# Shaping a minibinder for the ATP synthase delta subunit

The starting design is an 88-residue minibinder that lays two helices against the delta subunit of F0F1 ATP synthase from Zoogloeaceae.

Target: MAENVTIARPYADAAFELARGAGALGPWSEALDRLAALAADSTMRACISDPKLTAGQLVQLVLDVAGTLSAEQQNFVRVLVDNERLQVLPEIRDLFVALKNEHEGVLEAEIASAFPSTMQR

Starting binder: SPSKFSNFIYKIAFRILLRQVHKLDPAQLLQMLKNVVKKYKKVKLTEEEAEAVEKILEDAEEREKKGELDPEEIKQVIQEVAEIFENN

Predicted structure:
Amino acid sequence: MAENVTIARPYADAAFELARGAGALGPWSEALDRLAALAADSTMRACISDPKLTAGQLVQLVLDVAGTLSAEQQNFVRVLVDNERLQVLPEIRDLFVALKNEHEGVLEAEIASAFPSTMQR
Amino acid sequence: SPSKFSNFIYKIAFRILLRQVHKLDPAQLLQMLKNVVKKYKKVKLTEEEAEAVEKILEDAEEREKKGELDPEEIKQVIQEVAEIFENN
């Protein structure tokens, strides 16, 4: 568990920076919700560890089932498959959501400091 | 080999989607189901079967827009679509 979070952190950081740079934190959060649910599924986990599936076939399976993904999100999936890290998608999603919540909380604090009567602390 | 993979992957896709009922909201599941159909309908279905599947998806989409697509209904939609694919 702690090792999986450590492995997941650079991927979550990279996904967050891509999403923030594109103004796409919402769409990335939704895509990661789907991807994490798939990675946790027992049938998908069996496919991930199946030696008869090539990396390309595994990418194709994930992209076919995950719904609409942007080109950057599709490339993110390919990177995870190439590095054998699909299994940490649940941790990646959790870390991403934490980064998104922190980012949105900073924005809320900045608005409150500019308009003191708008928020109760 | 490609045709073996195609037969393998869409059947697994439907199984995975059914397991996500109650874990993902129906709108996300519908989006995922439509993607599977888009990729496999011309390979696996006759033109009549593809039209039938598209009508099922279109009806589900209208129910989703009205807030009338709950987990049991999306499950039935996935099962109905999967059955059409399996009858080939």

The binder's first helix runs from Phe5, on target Leu53 and Gln57, to Arg19 and Gln20, beside target Asp41. Its second helix sets Met32 against target Arg34, Leu38, Val65 and Ala66, while Lys39 and Tyr40 meet target Asp64.

All structures and shifts in binding here are computed, not measured. Each round changes the parent sequence, meaning the best binder so far.

## Round 1

Q: Isoleucine 9, on target Gln60 and Leu61, goes to valine. Isoleucine 16, on target Asp41, Thr43 and Met44, goes to arginine. How does this variant compare with its parent?

A: It is predicted to bind far more weakly, with no reliable placement on the target. Arginine may fit poorly beside a methionine, and valine may leave a gap, but their effects cannot be separated.

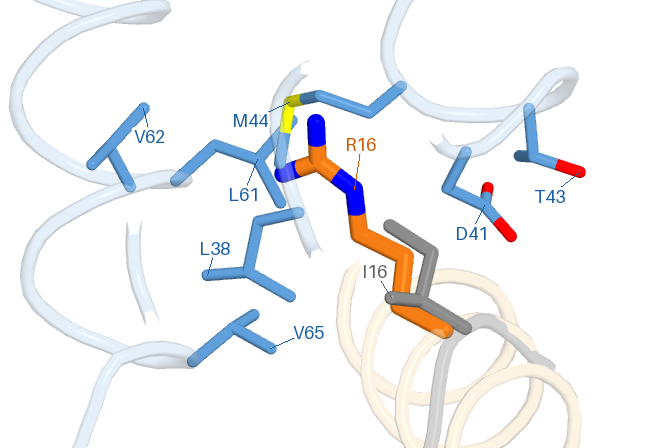
Isoleucine 16 to arginine, overlaid on the parent's pose near target Asp41, Thr43 and Met44, with the old side chain gray, the new one orange and target residues blue. The close-ups each come from a single predicted structure, whose polar contacts are dashed; some don't hold up in repeat predictions, and the text doesn't count them.

## Round 2

Q: Glutamine 28 rests against target Arg34. What comes of changing it to asparagine?

A: A large predicted improvement, making this the new parent. Asn28 still rests on Arg34. Elsewhere, binder Phe8 picks up target Cys47, Ala13 reaches target Val65 as Met32 leaves it, and Gln31 hydrogen bonds to the target's Thr68 backbone. Shedding side-chain length may let the helices settle better.

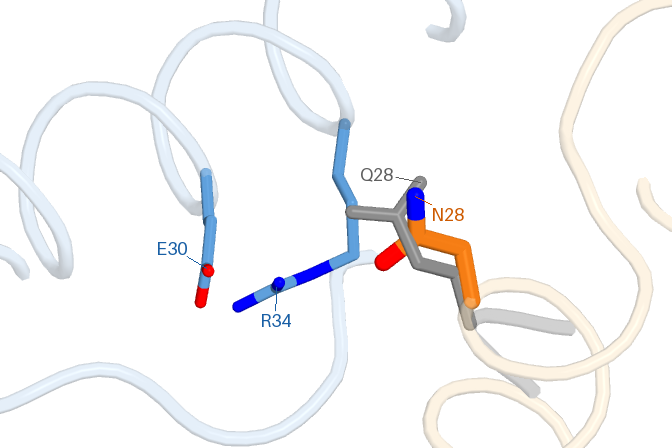
Glutamine 28 to asparagine, beside target Glu30 and Arg34.

## Round 3

Q: Isoleucine 9 packs against target Gln60 and Leu61, and alanine 13 against target Val65. Is binding impaired by changing them to leucine and isoleucine, respectively?

A: Yes, severely, in the prediction. Both keep their partners and Ile13 adds target Leu61, but binder Gln31 loses its bond to target Thr68. Extra bulk or altered branching may disturb a close fit.

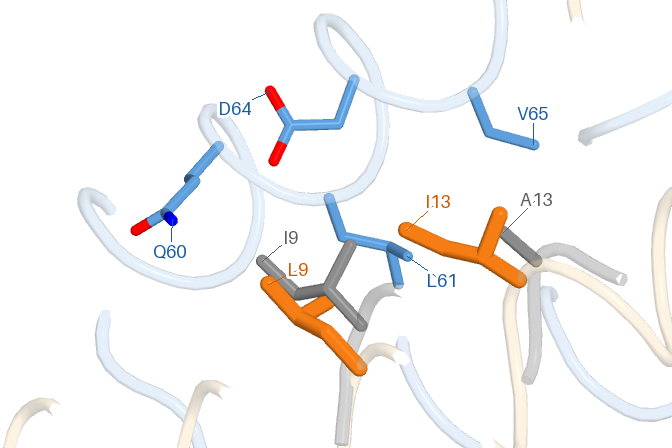
Isoleucine 9 to leucine and alanine 13 to isoleucine, near target Gln60, Leu61 and Val65.

## Round 4

Q: Arginine 19 forms a salt bridge with target Asp41 and a hydrogen bond with target Thr43. Arginine 19 to lysine: keep or toss?

A: Toss, as predicted binding worsens. Lysine preserves both interactions and adds a hydrogen bond to target Ser42, so its contacts do not explain the loss. Arginine's broad, flat tip may simply suit this polar patch better.

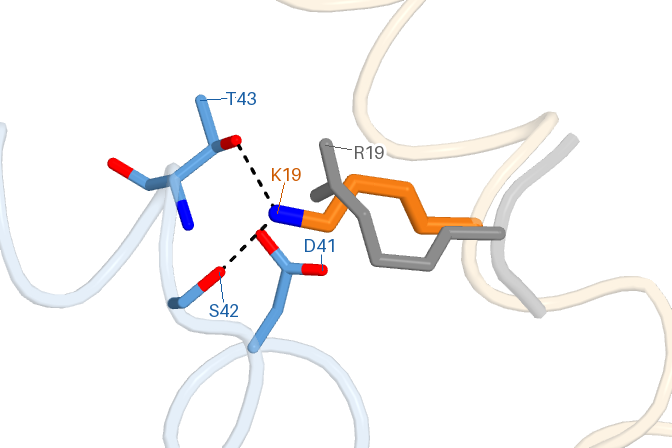
Arginine 19 to lysine, with target Asp41, Ser42 and Thr43.

## Round 5

Q: Glutamine 31 hydrogen bonds to target Arg34 and the Thr68 backbone, while lysine 44 has no lasting target contact. Any penalty from glutamine 31 to aspartate plus lysine 44 to valine?

A: None; the prediction is a large bonus, and both changes join the parent. Asp31 packs against target Gly67 and Thr68, bonding to the threonine's backbone and side chain. A short carboxylate plausibly suits this loop. Val44 stays off the interface, though it could contribute through the binder's fold.

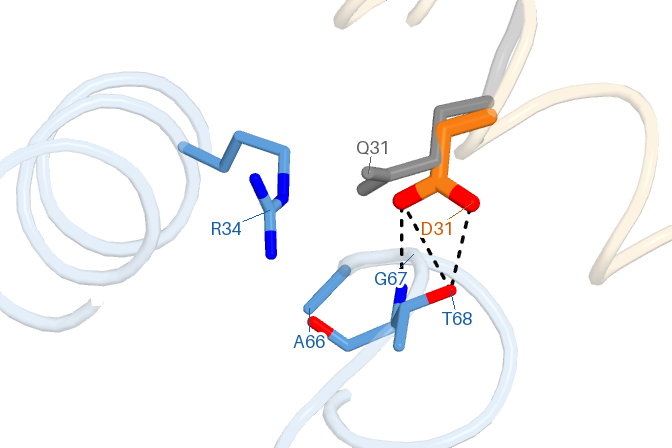
Glutamine 31 to aspartate, near target Arg34, Gly67 and Thr68.

## Round 6

Q: Phenylalanine 8, on target Cys47, goes to glycine. Isoleucine 16, on target Asp41 and Met44, goes to valine. How does the variant bind relative to the parent?

A: Much more weakly, by prediction. Val16 keeps those neighbors and adds target Thr43, but Gly8 has no stable contact. Both changes remove nonpolar surface, and glycine may also loosen the helix.

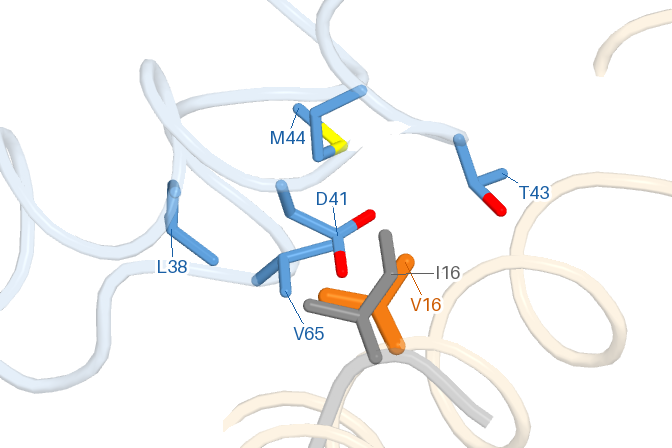
Isoleucine 16 to valine, near target Asp41, Thr43 and Met44.

## Round 7

Q: Isoleucine 16 lies on target Asp41 and Met44, and valine 36 just grazes target Asp64 and Val65. What follows from changing them to serine and threonine, respectively?

A: A steep predicted reduction, with no dependable bound structure. Each change puts a hydroxyl where there was only hydrocarbon, and burying either without a partner could be costly.

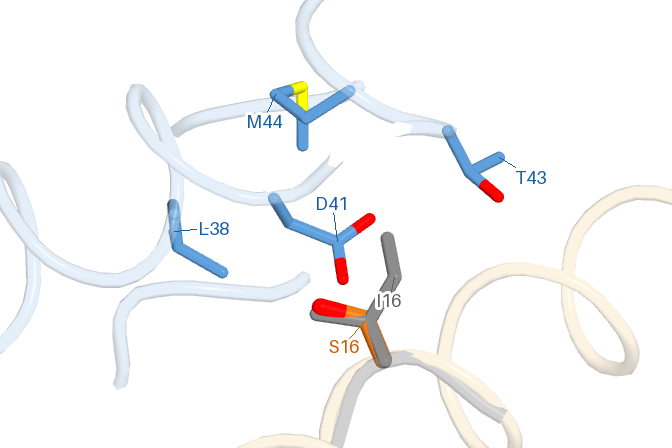
Isoleucine 16 to serine, overlaid on the parent's pose near target Leu38, Asp41 and Met44.

## Round 8

Q: Valine 36 only brushes target Asp64 and Val65. Does valine 36 to isoleucine impair binding?

A: Yes, the computed loss is large. Ile36 packs against target Val65, but binder Phe5 and Ile9 leave target Gln60, and Arg19 trades its bond to target Thr43 for Ser42. One added carbon may be enough to nudge the first helix out of place.

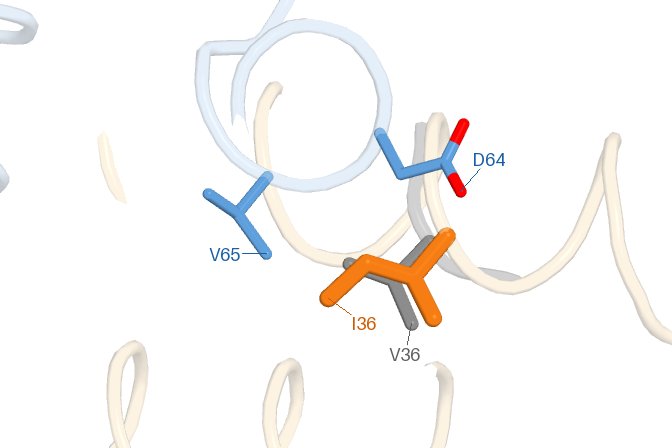
Valine 36 to isoleucine, beside target Asp64 and Val65.

## Round 9

Q: Phenylalanine 8 covers target Cys47, and lysine 39 forms a salt bridge with target Asp64. Keep or toss phenylalanine 8 to asparagine with lysine 39 to arginine?

A: Toss; predicted binding falls sharply. Arg39 retains the bridge, whereas Asn8 makes no persistent contact. Losing the ring is a plausible cause, though the arginine may share responsibility.

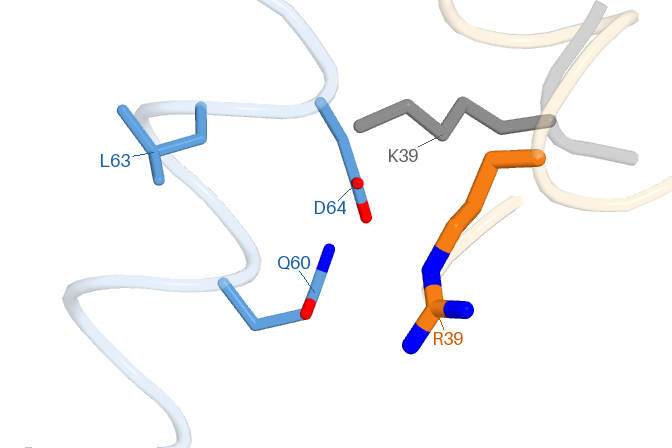
Lysine 39 to arginine, near target Gln60, Leu63 and Asp64.

## Round 10

Q: Glutamine 20 now makes only glancing contact with target Ala37 and Asp41. Is there a penalty for glutamine 20 to arginine?

A: Yes, a heavy predicted one. Arg20 skims target Arg34, Ala37, Leu38 and Val65 without a firm hold, and packing shifts around binder Phe5, Phe8 and Ile12. A long, positive side chain is probably unwelcome among nonpolar residues and another arginine.

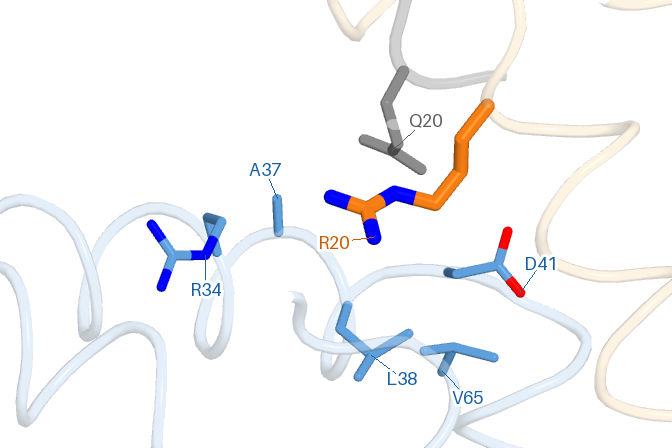
Glutamine 20 to arginine, near target Arg34, Ala37, Leu38 and Val65.

## Round 11

Q: Arginine 19, paired with target Asp41 and Thr43, goes to glutamine. Lysine 39, paired with target Asp64, goes to arginine. How does this version compare?

A: It is expected to bind far less tightly than the parent. Gln19 hydrogen bonds to both partners but cannot form a salt bridge. Arg39 keeps its bridge while packing less against Asp64. Either change could account for the drop.

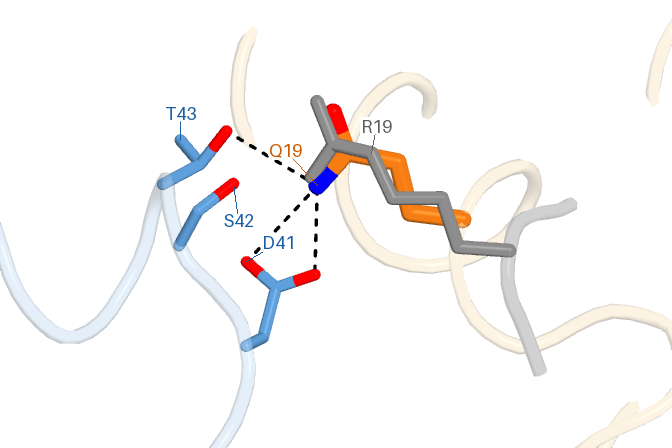
Arginine 19 to glutamine, with target Asp41, Ser42 and Thr43.

## Round 12

Q: Phenylalanine 5 nestles against target Leu53, Gln57 and Gln60. What is the outcome of phenylalanine 5 to tyrosine?

A: A large reduction in predicted binding. Tyr5 holds only Gln57, while binder Phe8 loses target Cys47 and Ile9 loses target Gln60. The added hydroxyl seems not to fit where the plain ring sits.

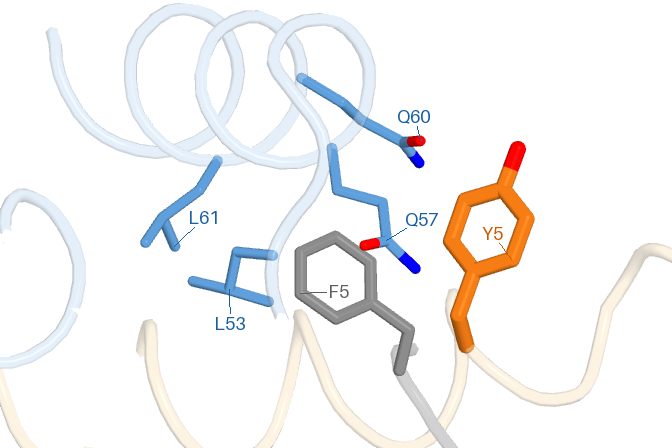
Phenylalanine 5 to tyrosine, near target Leu53, Gln57 and Gln60.

## Round 13

Q: Asparagine 28 packs against target Arg34 and, in the current parent, hydrogen bonds to it. Is binding impaired by asparagine 28 to glycine?

A: No, predicted binding is about the same, and the parent stays. Gly28 hardly reaches Arg34, so that hydrogen bond appears dispensable. The gain in round 2 may owe more to removing glutamine than to adding asparagine.

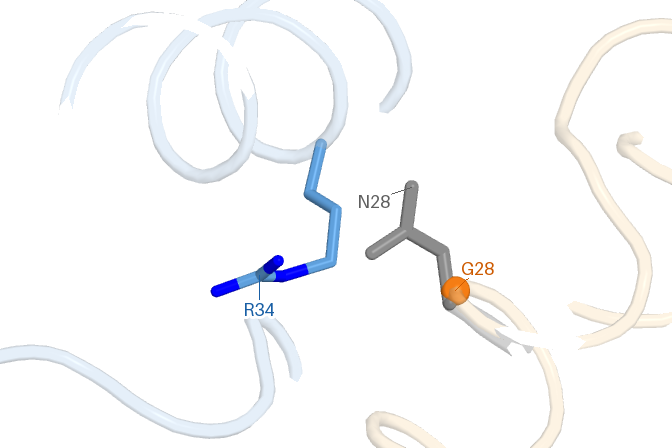
Asparagine 28 to glycine, beside target Arg34.

## Round 14

Q: Phenylalanine 5 touches target Leu53, Gln57 and Gln60, and phenylalanine 8 touches target Cys47. Changing them to tyrosine and proline, respectively: keep or toss?

A: Toss, since modelled binding is far worse. Tyr5 abandons its site to hydrogen bond with target Asp50, and Pro8 has no firm contact. The tyrosine is already costly alone, and proline may distort the helix as well.

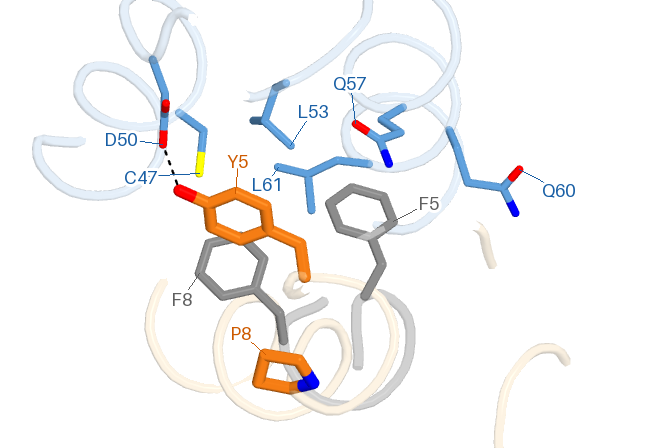
Phenylalanine 5 to tyrosine and phenylalanine 8 to proline, near target Cys47, Asp50, Leu53 and Gln57.

## Round 15

Q: Isoleucine 9 sits against target Gln60 and Leu61. Any cost to changing it to asparagine?

A: Yes, a large one is predicted. Asn9 scarcely meets Leu61, and binder Phe5, Phe8 and Ile12 all lose some packing. A polar amide is probably a poor substitute for isoleucine's close nonpolar fit against the target's leucine.

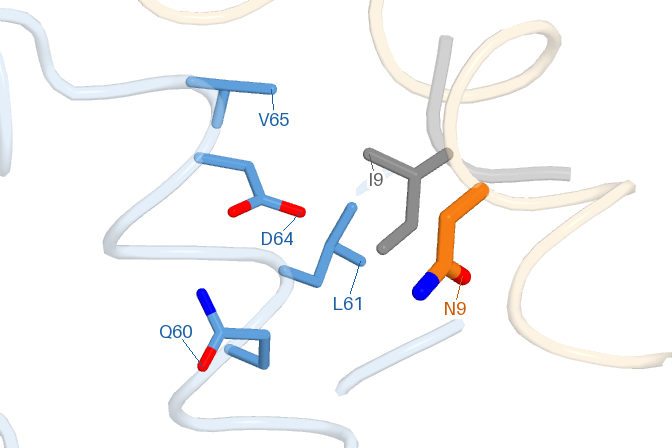
Isoleucine 9 to asparagine, near target Gln60 and Leu61.

## Round 16

Q: Methionine 32 lies among target Arg34, Leu38, Ala66 and Gly67. How does the methionine 32 to leucine variant compare with the parent?

A: Its predicted binding is far weaker, and no trustworthy pose emerges. Both residues are hydrophobic, so shape is the likely issue: slender, flexible methionine can thread into spaces that branched leucine cannot.

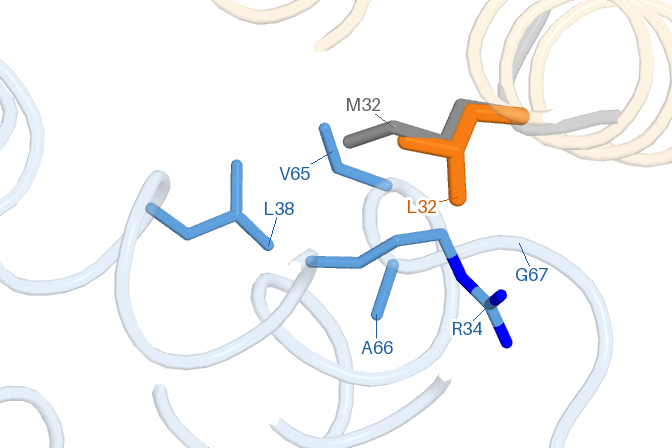
Methionine 32 to leucine, overlaid on the parent's pose near target Arg34, Leu38, Ala66 and Gly67.

## Round 17

Q: Alanine 13 contacts target Val65, while leucine 17 now has no consistent target partner. What results from alanine 13 to valine plus leucine 17 to methionine?

A: A large computed reduction. Val13 stays on Val65 and Met17 remains off the target, but binder Met32 loses target Leu38 and Ala66, and Phe5 loses target Leu53. Crowding at position 13 would agree with round 3, although neither round tests it alone.

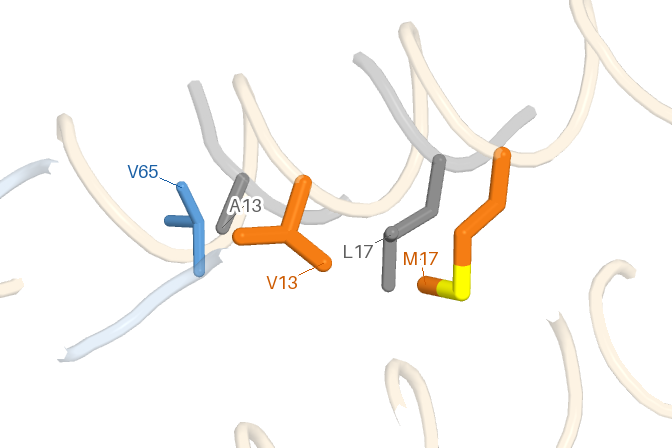
Alanine 13 to valine and leucine 17 to methionine, with target Val65.

## Round 18

Q: Isoleucine 12 packs against target Thr43 and Leu61. Does isoleucine 12 to tyrosine hurt binding?

A: Yes, badly, according to the prediction. Tyr12 keeps Thr43 but swaps Leu61 for target Cys47, which binder Phe8 then loses. The large ring seems to displace its neighbor while leaving its own site poorly filled.

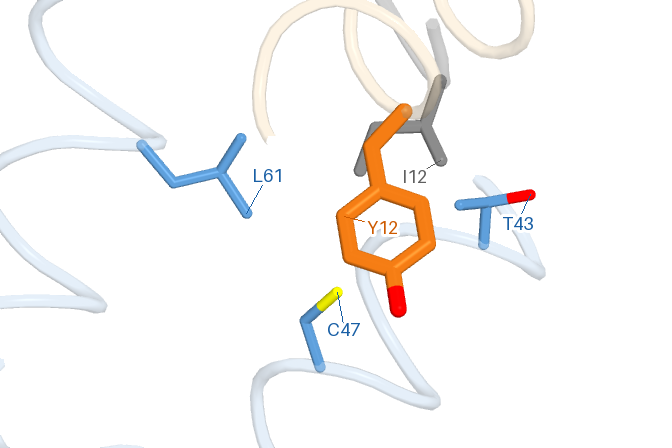
Isoleucine 12 to tyrosine, near target Thr43, Cys47 and Leu61.

## Round 19

Q: Asparagine 28 bonds to target Arg34, and valine 36 lightly touches target Asp64 and Val65. Keep or toss asparagine 28 to tyrosine with valine 36 to arginine?

A: Toss; expected binding is much worse. Tyr28 packs against target Glu30 and Arg34, and Arg36 forms a salt bridge with target Asp64. Yet binder Ile12 and Ala13 lose target Leu61 and Val65, respectively, suggesting that added bulk pries open the nonpolar center.

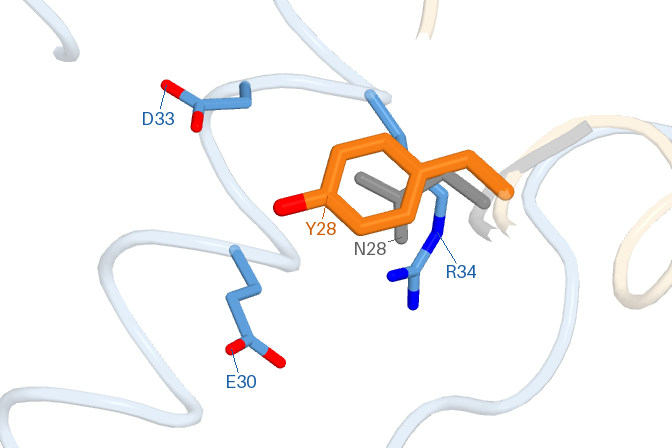
Asparagine 28 to tyrosine, near target Glu30, Asp33 and Arg34.

## What this target wants

The best design comes from round 5 and carries glutamine 28 to asparagine, glutamine 31 to aspartate and lysine 44 to valine. It is predicted to bind far better than the start, with a confidently modelled interface.

Final binder: SPSKFSNFIYKIAFRILLRQVHKLDPANLLDMLKNVVKKYKKVVLTEEEAEAVEKILEDAEEREKKGELDPEEIKQVIQEVAEIFENN

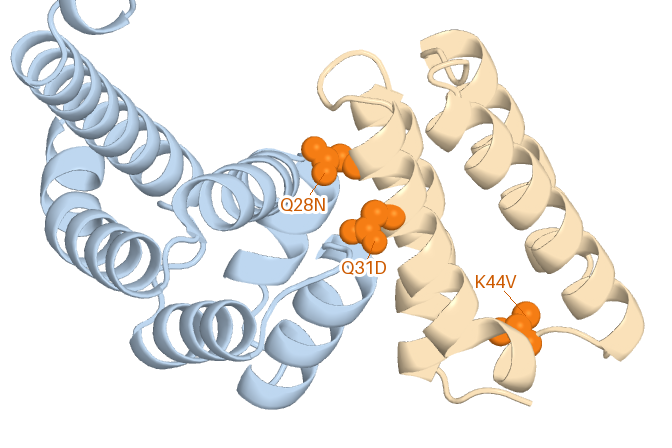
The final complex, with the target pale blue, the binder pale orange and side chains that differ from the start as orange spheres.

The predictions favor a closely fitted nonpolar stripe on the binder's first helix: Phe5 on target Leu53, Phe8 on Cys47, Ile9 and Ile12 on Leu61, a small Ala13 on Val65, and Ile16 on Met44. The second helix needs a flexible methionine at 32, beside target Leu38. The evidence at 8, 13 and 16 comes only from paired changes.

Around that core, they favor binder Arg19 opposite target Asp41, little or no side chain at 28, and probably aspartate at 31 for the target's Thr68 loop. Binder Asn35, Lys39 and Tyr40 surround target Asp64, though none is tested alone.

The changes to avoid, by these predictions, are polar groups in the stripe, extra bulk at 12 or 36, arginine at 20 and leucine at 32. Even conservative swaps can be costly here, and a new contact often comes at the expense of packing elsewhere.